# Side-chain recognition between a minibinder and a fungal dioxygenase-domain protein

The target is a non-haem dioxygenase N-terminal domain-containing protein from Tremellomycetes, and the sequence used here may represent one domain of it. Its binding site combines loops bearing polar and nonpolar side chains, a tyrosine-containing patch and the C-terminal helix.

Target sequence: MTVETQAPVTISYKDLLARPESLKSDIERALGSDEGCLGVILVKDLPEEFPELRANLFQQSARLAALDPSSLAELESPSSSYCFGWSHGKEVMNGRPDTAKGSFYANPLLDSPNVSSDLRAQYPEYYEGNTWPSASVLPDFERDFKALGGLIAQVGIELAKACDVNGFSPTPIAPMIERSRANKARLLHYFPSTSSSSETEAEGAEGAEGEAEGAEDDACGVHLDHSLLTGLCSAQYLSPTPNPTSPPSFDEVSPNPKAGLYIYPRQRLSPEQSEKEIGLALKGKSSVAPVKVSIPKDCLAFQTGEALSVLTQGRLSATPHFVASGRQSSSRETFAFFLQPDVGDDLGGETFGEFTKRVLKRHYA

Starting minibinder, 69 residues: MEPENLFNEEALYEFVKEYFEDNGVPPADDEFIKDFATHLYYYFKSSGAPISLQMIKEVLEEIVEEMKS

Predicted complex (target, then binder):
Amino acid sequence: MTVETQAPVTISYKDLLARPESLKSDIERALGSDEGCLGVILVKDLPEEFPELRANLFQQSARLAALDPSSLAELESPSSSYCFGWSHGKEVMNGRPDTAKGSFYANPLLDSPNVSSDLRAQYPEYYEGNTWPSASVLPDFERDFKALGGLIAQVGIELAKACDVNGFSPTPIAPMIERSRANKARLLHYFPSTSSSSETEAEGAEGAEGEAEGAEDDACGVHLDHSLLTGLCSAQYLSPTPNPTSPPSFDEVSPNPKAGLYIYPRQRLSPEQSEKEIGLALKGKSSVAPVKVSIPKDCLAFQTGEALSVLTQGRLSATPHFVASGRQSSSRETFAFFLQPDVGDDLGGETFGEFTKRVLKRHYA
Amino acid sequence: MEPENLFNEEALYEFVKEYFEDNGVPPADDEFIKDFATHLYYYFKSSGAPISLQMIKEVLEEIVEEMKS
């Protein structure tokens, strides 16, 4: 039952800037294909403003989720299938909307991607463009989103450059991220649990085979990321301050000890056995125990995505992982930056769009 | 008829089913269509990748062509 907590390989941002070639072994240990690799690397020694940028944006996340319904509705982008702007209750499975979490999506680097009108119409989910709240609705939200997103992108690009100079990819990774018009960040707010007073598990609420019971369905289920790299900071847990303010303020609280990122480490298996093990892990039936990953508040984490596995021919590989939110009376705020190619970018024999279609088609075979 | 929301399992399921009917191929069994829609939903929700309606249409076109051959 108790899952071991493991600290990922950590590198210094100063070394990324000054001596990226010296990091080959660390990158291999963190993101490579060897047994025990987590597919995640931590970056320490970030610019001194990082803790404030993180704290500011997570306050904004809780404030956004507290807006009245009409203000939230104005931030939705149905024409992009809610892949930009506010999305809450739009993910519906078995006739039940997922209302446990709300997301705000934007490209922190480009408000209106410079793509042809034809391409934008063909892929609005990628290229529609940002929908920001006005300053009268939510002061400084756009600034804070862009500030943290910009820092994560800068660090992620330096990590990609370090991968490039160390020969991990036959096609350079960093230029693909730098020129991409499809980078996307997700600010994710998990609403407080209604069963905060106990482990009641909302047993009365759903009455039976409710989705909240005995499953990890109030968190991200086991998956592989689709990106080249996914930049993360540690989650923050917030409760409203005792006296209401305008705008609302929130106090940080301790997380449920079970909450956090869980990773299934790489196993040294044949290609066939690896594919089978990933498939089992995605169904929650892995033959190995997951490890809990700790992300310090002063670090960024970068996870490998499947696009990077394709681009590097498996030299840097994605790992199955999930997030457990745990039940508690506070909200949980997270921010993920998906550094990903344009639809037409070549991954070494197929474009990113062709890769995406191949993955979609294979899962139904 | 395009689905209004790619993350709505039932809407996507109906879109896929109508696509097969409109293209004059034997309907895929309901389990296949439901698995397709369920995977599209969970893939996007978990992976962070936007699901493109254009990509879904292109995948369906490939499947239909394979069924006709």

Every structure and binding outcome described here comes from computational prediction, not from measurement.

In the starting model, the binder's N-terminal segment pairs with the backbone of target V92. Binder helix 2 reaches from target Y364 to H223 and H226, while helix 3 lies against target Y123, K357, L360 and K361. Each candidate is made from, and compared with, the parent sequence, meaning the best design so far.

## 1. P50K

P50K, in the binder loop between helices 2 and 3, is predicted to weaken binding. Proline rests against target C83, E125 and Y126. Lysine keeps C83 and Y126 but exchanges E125 for Y105, forming no salt bridge. An unpaired charge may suit these partly aromatic surroundings poorly, and the starting design remains the parent sequence.

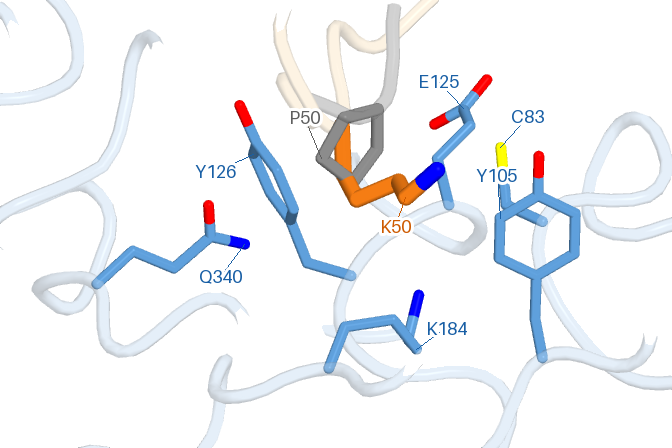
Binder P50K, with the old side chain in gray, the new one in orange, and target residues including C83, Y105, E125 and Y126 in blue. These views use one predicted model apiece and draw its polar contacts as dashes; some don't hold up in repeat predictions, and the text doesn't count them.

## 2. L6V and Y43F

Together, L6V in the N-terminal loop and Y43F in helix 2 are predicted to be tolerated, without gain. Leucine contacts target S81 and E125, whereas the shorter valine only grazes S81. Phenylalanine lacks tyrosine's hydrogen bond to target H226 but lies against H226, V359 and L360. The hydroxyl appears dispensable in this setting. Neither substitution is kept.

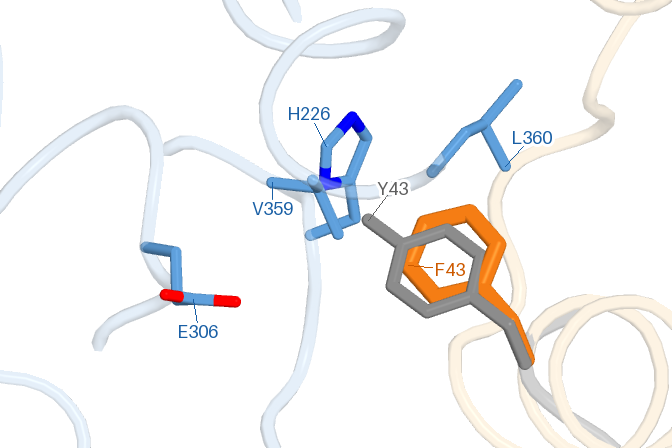
Binder Y43F with target H226, E306, V359 and L360.

## 3. L53Q and M55R

The helix 3 pair L53Q and M55R is predicted to be severely damaging. In the parent sequence, the L53 backbone hydrogen-bonds to target E125, and M55 nestles among target Y123, Y126, V343, T356 and K357. The candidate cannot be placed reliably on the target and is discarded. Arginine plausibly fits badly in methionine's niche beside a lysine, although glutamine could also be responsible.

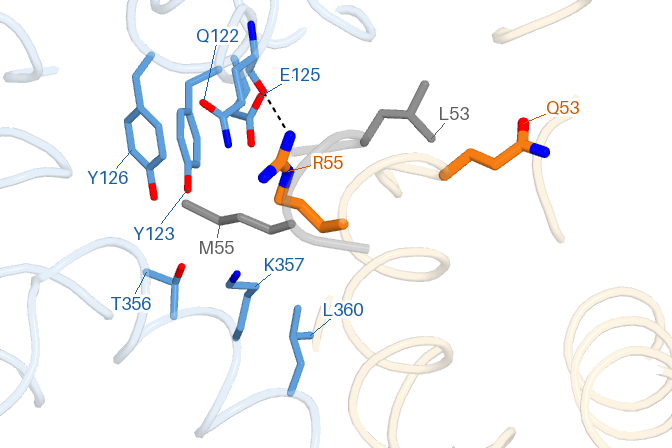
Binder M55R and L53Q with target Y123, E125, Y126, T356 and K357.

## 4. F36Y and K45Q

With F36Y and K45Q, both in helix 2, the candidate comes out level in the prediction. Tyrosine preserves phenylalanine's contact with target Y364, adds H363 and hydrogen-bonds to the L360 backbone, while binder H39 loses its hydrogen bond to H363. Glutamine gives up lysine's salt bridge with target D98 but also removes a positive charge near target K101. Gains and losses may cancel, and the parent sequence stands.

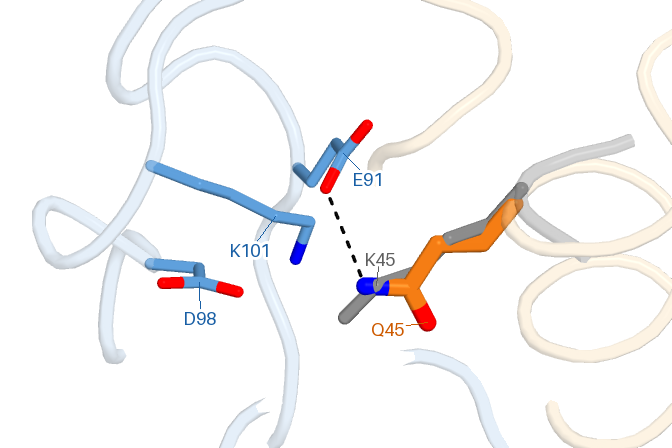
Binder K45Q with target E91, D98 and K101.

## 5. N8M and L53D

The predicted effect of N8M, in the N-terminal loop, together with L53D in helix 3 is strongly negative. Originally N8 touches target V92, and the L53 backbone bonds to target E125. No dependable arrangement emerges for this candidate, which is dropped. As in candidate 3, a polar residue replaces L53, so the leucine may support the binder's own fold, but neither candidate isolates it.

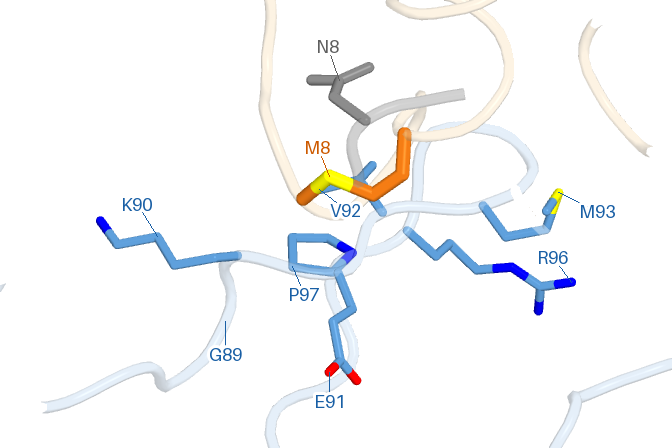
Binder N8M, superimposed on the parent's pose, with target K90, E91, V92 and M93.

## 6. S47R and E62Y

Combining S47R in helix 2 with E62Y in helix 3 is predicted to impair binding greatly. Serine only brushes the target's H223–H226 loop, whereas arginine contacts H226, bonds to the L224 backbone and forms a salt bridge with target E306. Tyrosine stays against target K361, but the salt bridges to that lysine from binder E62 and E66 disappear. Crowding at the loop, lost charge pairing or both may outweigh the new contacts, and the pair is rejected.

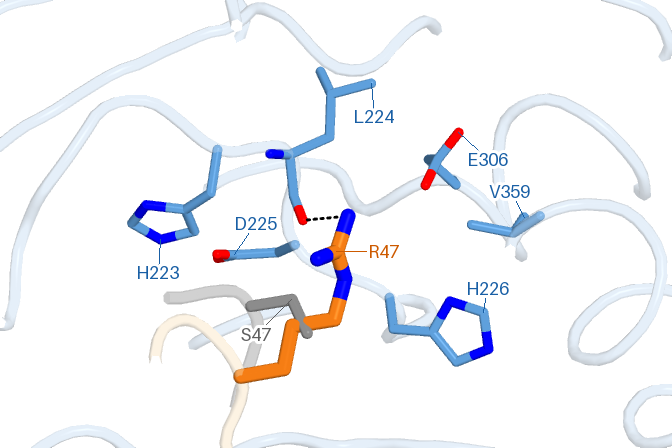
Binder S47R with target H223, L224, D225, H226 and E306.

## 7. A49V

A49V, in the loop after helix 2, leaves predicted binding essentially unchanged. Alanine touches target H226, while valine reaches F338 and Q340 instead. There seems to be room for a branched side chain but no net reward, so alanine stays.

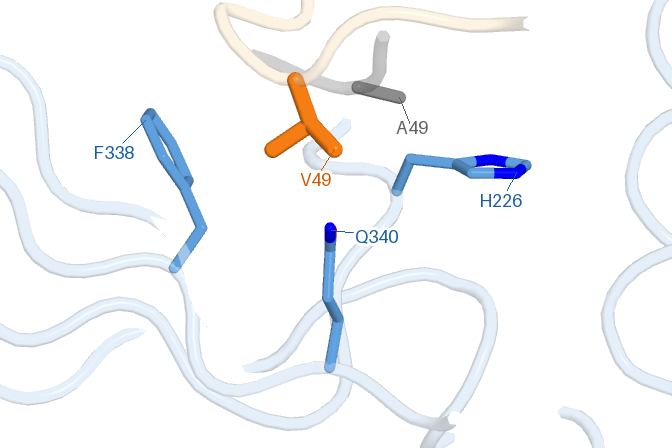
Binder A49V with target H226, F338 and Q340.

## 8. Y43L

In helix 2, Y43L is predicted to be tolerated, with no advantage. Leucine loses the hydrogen bond to target H226, retains V359 and adds L360. Nonpolar contact with the target's C-terminal helix may compensate in this background. The parent sequence keeps tyrosine.

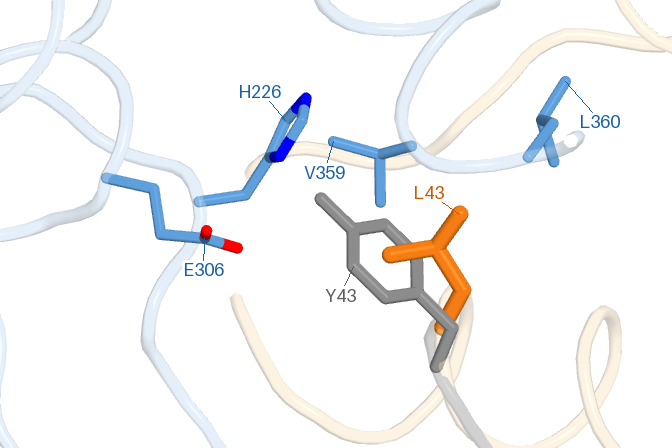
Binder Y43L with target H226, E306, V359 and L360.

## 9. F7W and S52K

The candidate carrying the loop substitutions F7W and S52K comes out far behind in the prediction. Tryptophan maintains the backbone pairing with target V92 and bonds to the S81 backbone, but loses phenylalanine's contact with C83. Nearby, binder N5 and L6 lose contact with target Y82 and S81. Lysine, like serine, touches target Y123, and it adds a bond to the Q122 backbone. The larger ring may disturb the N-terminal segment, though lysine's share is unknown. Neither is retained.

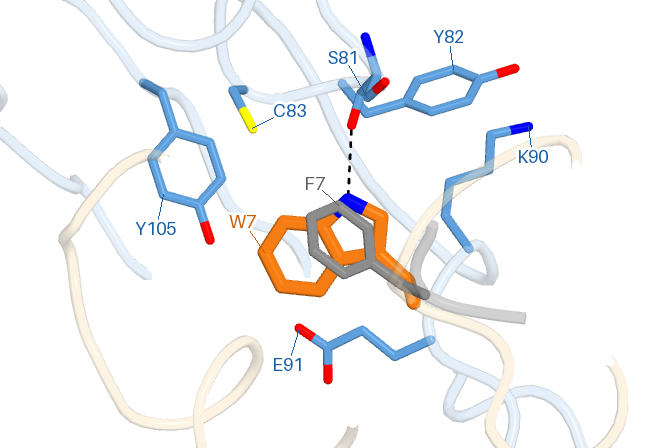
Binder F7W with target S81, Y82, C83 and E91.

## 10. E66D

The predicted effect of E66D, near the end of helix 3, is neutral. Aspartate preserves the salt bridge with target K361, suggesting that the flexible lysine can meet an acid of either length. The parent sequence is unchanged.

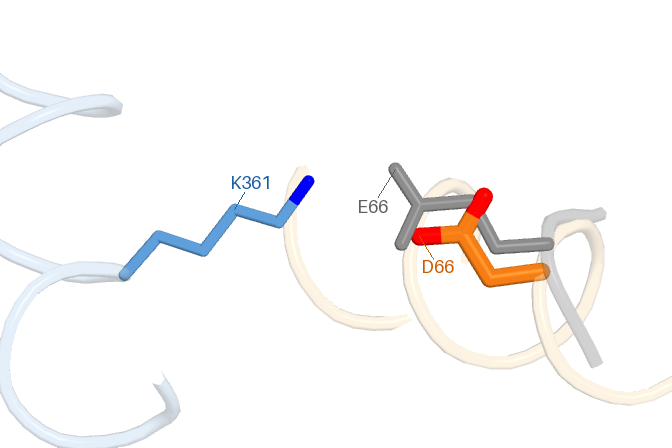
Binder E66D with target K361.

## 11. H39S

H39S, in helix 2, is predicted to strengthen binding. Like histidine, serine touches target H363 and hydrogen-bonds to it. The gains lie around it: binder F36 and L40 now reach H363, and binder F20 meets target Y364, although the F36 backbone loses its bond to Y364. The smaller residue probably lets the target's helix end settle closer to these hydrophobic side chains. This candidate becomes the parent sequence.

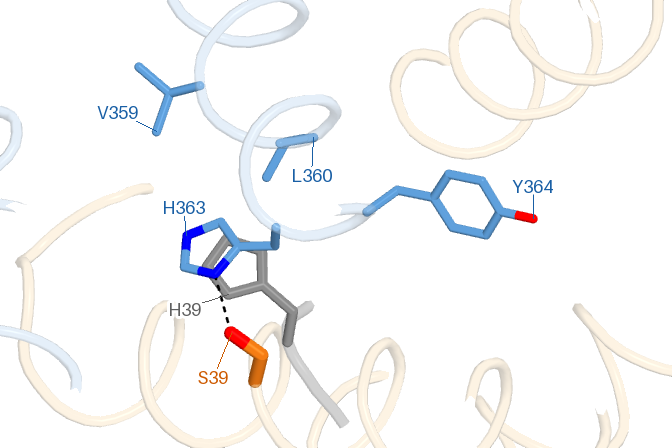
Binder H39S with target V359, L360, H363 and Y364.

## 12. Y43L in the presence of S39

On the new parent sequence, Y43L is predicted to impair binding. Tyrosine here hydrogen-bonds to target H226 and lies against H226, V359, L360 and H363. Leucine retains only V359 and L360, and binder S47 loses its backbone pairing with H226. The substitution that is neutral in candidate 8 may cost more because the ring is more fully engaged alongside S39. Tyrosine is retained.

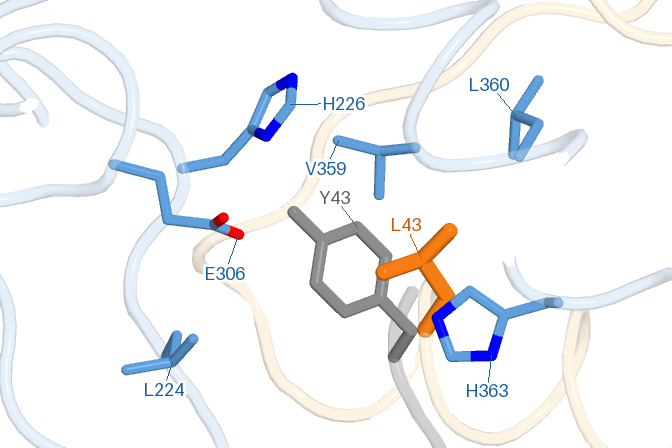
Binder Y43L with target L224, H226, V359, L360 and H363.

## 13. F32Y and L40H

F32Y and L40H, both in helix 2, are together predicted to weaken binding sharply. Tyrosine keeps the contact with target Y364 and adds hydrogen bonds to the backbone of Y364 and A365. Histidine makes no lasting target contact, whereas leucine sits against L360 and H363. Binder F36, I63 and M67 also lose contacts with this end of the target. A polar ring may disrupt the hydrophobic cluster, but the two effects cannot be separated. Both substitutions are discarded.

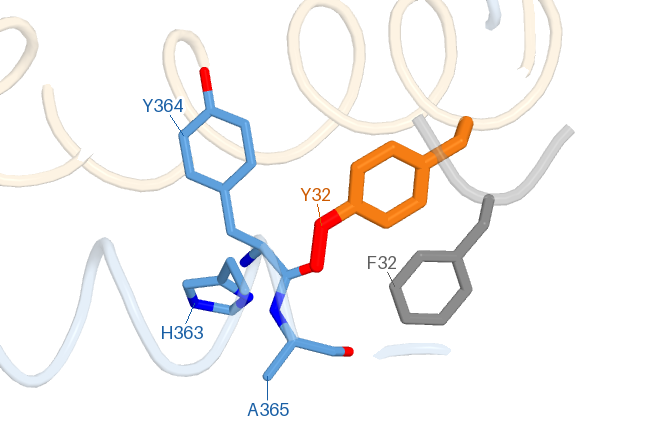
Binder F32Y with target H363, Y364 and A365.

## 14. P50F

The loop substitution P50F comes out even with the parent sequence in the prediction. Phenylalanine keeps proline's contacts with target E125 and Y126 and extends to C83, Y105, K184 and F338. This pocket appears to accept an uncharged ring more readily than lysine, though the contacts do not explain why the added surface brings no gain. Proline stays.

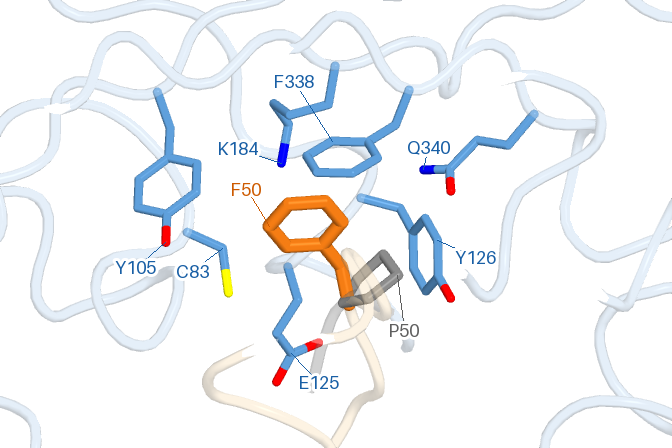
Binder P50F with target C83, Y105, E125, Y126, K184 and F338.

## 15. E58S

Predicted binding is about the same after E58S in helix 3. Serine remains against target K357 and replaces glutamate's salt bridge with a hydrogen bond, so a neutral polar partner seems sufficient here. The substitution is not carried forward.

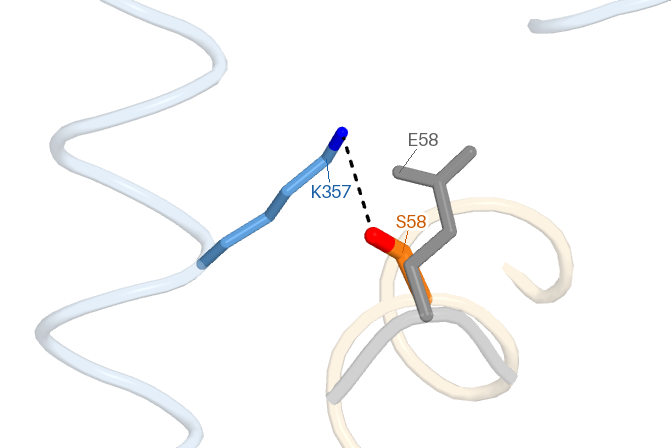
Binder E58S with target K357.

## 16. F20W and P50M

Pairing F20W in helix 1 with the loop substitution P50M has a negative predicted effect. Tryptophan fails to sustain phenylalanine's contact with target Y364, and binder F36 and L40 lose target H363 and L360, respectively. Methionine touches target C83, Y105 and Y126 but, like lysine at this position, gives up E125. Either change could account for the decline, and the parent sequence stands.

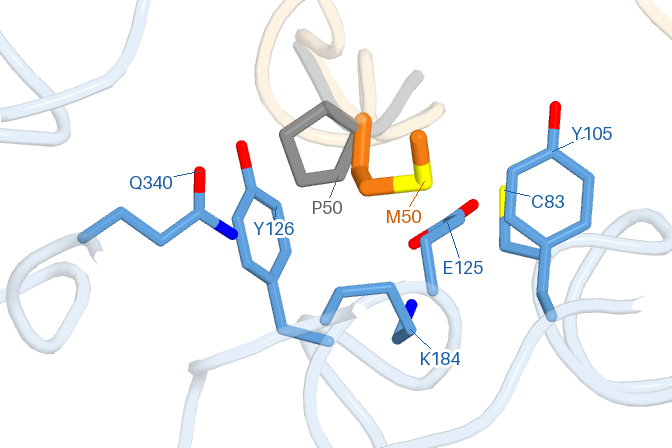
Binder P50M with target C83, Y105, E125 and Y126.

## 17. K45R and S46D

The adjacent helix 2 substitutions K45R and S46D are predicted to improve binding. Lysine forms salt bridges with target E91 and D98 but sits near the like charge of K101, while arginine only skims this region. Aspartate preserves serine's contacts with target C220 and H223 and adds a hydrogen bond to the G221 backbone. A carboxylate is a good acceptor for backbone amides, and reduced repulsion from K101 may also help, but neither substitution is tested alone. Both are carried forward.

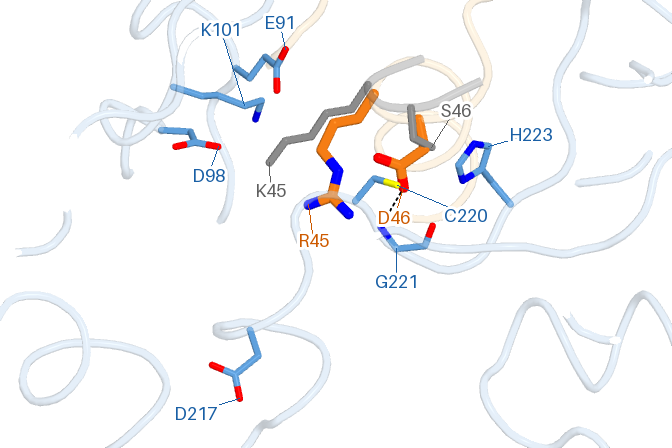
Binder K45R and S46D with target E91, D98, K101, C220, G221 and H223.

## The resulting design and the target's preferences

The best design overall is candidate 17, which carries H39S, K45R and S46D. It comes out far ahead of the starting design in the prediction, and its interface is modelled with confidence.

Final sequence: MEPENLFNEEALYEFVKEYFEDNGVPPADDEFIKDFATSLYYYFRDSGAPISLQMIKEVLEEIVEEMKS

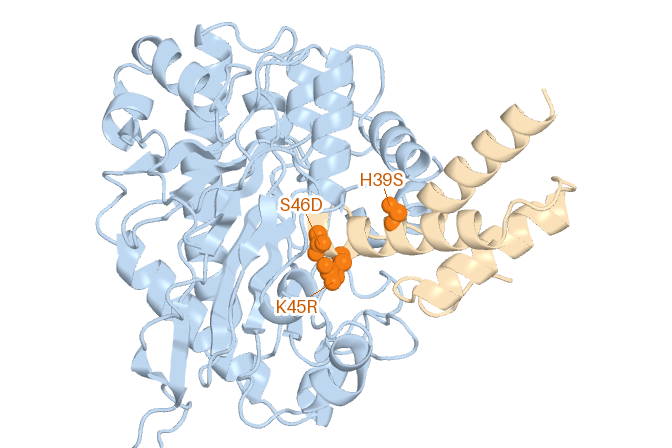
The whole final complex, with the target in pale blue, the binder in pale orange and the side chains that differ from the start as orange spheres.

The predictions favor a hydrophobic binder surface around the target's C-terminal helix. Binder F20, F32, F36, L40, F44, V59, I63 and M67 gather around target L360, K361, H363 and Y364. Beside them, a small hydrogen-bonding residue is preferred at binder position 39, and once serine is there, tyrosine does better than leucine at 43.

Elsewhere, binder F7 and E9 pair with the backbone of target V92, and binder M55 fills the niche beside target Y123 and Y126. Arginine at binder position 45 and aspartate at 46 are favored as a pair, near the target's C220–H223 loop. Position 50 accepts proline or phenylalanine, 58 accepts glutamate or serine opposite target K357, and 66 accepts either acid opposite target K361.

The predictions disfavor lysine at binder position 50. On the less certain evidence of paired substitutions, they also discourage polar or charged replacements for L40, L53 and M55, tryptophan at 7 or 20, and arginine at 47 combined with loss of the acid at 62. Extra hydrogen bonds alone do not ensure better predicted binding, and the favored designs keep the hydrophobic contacts around the target's C-terminal helix intact.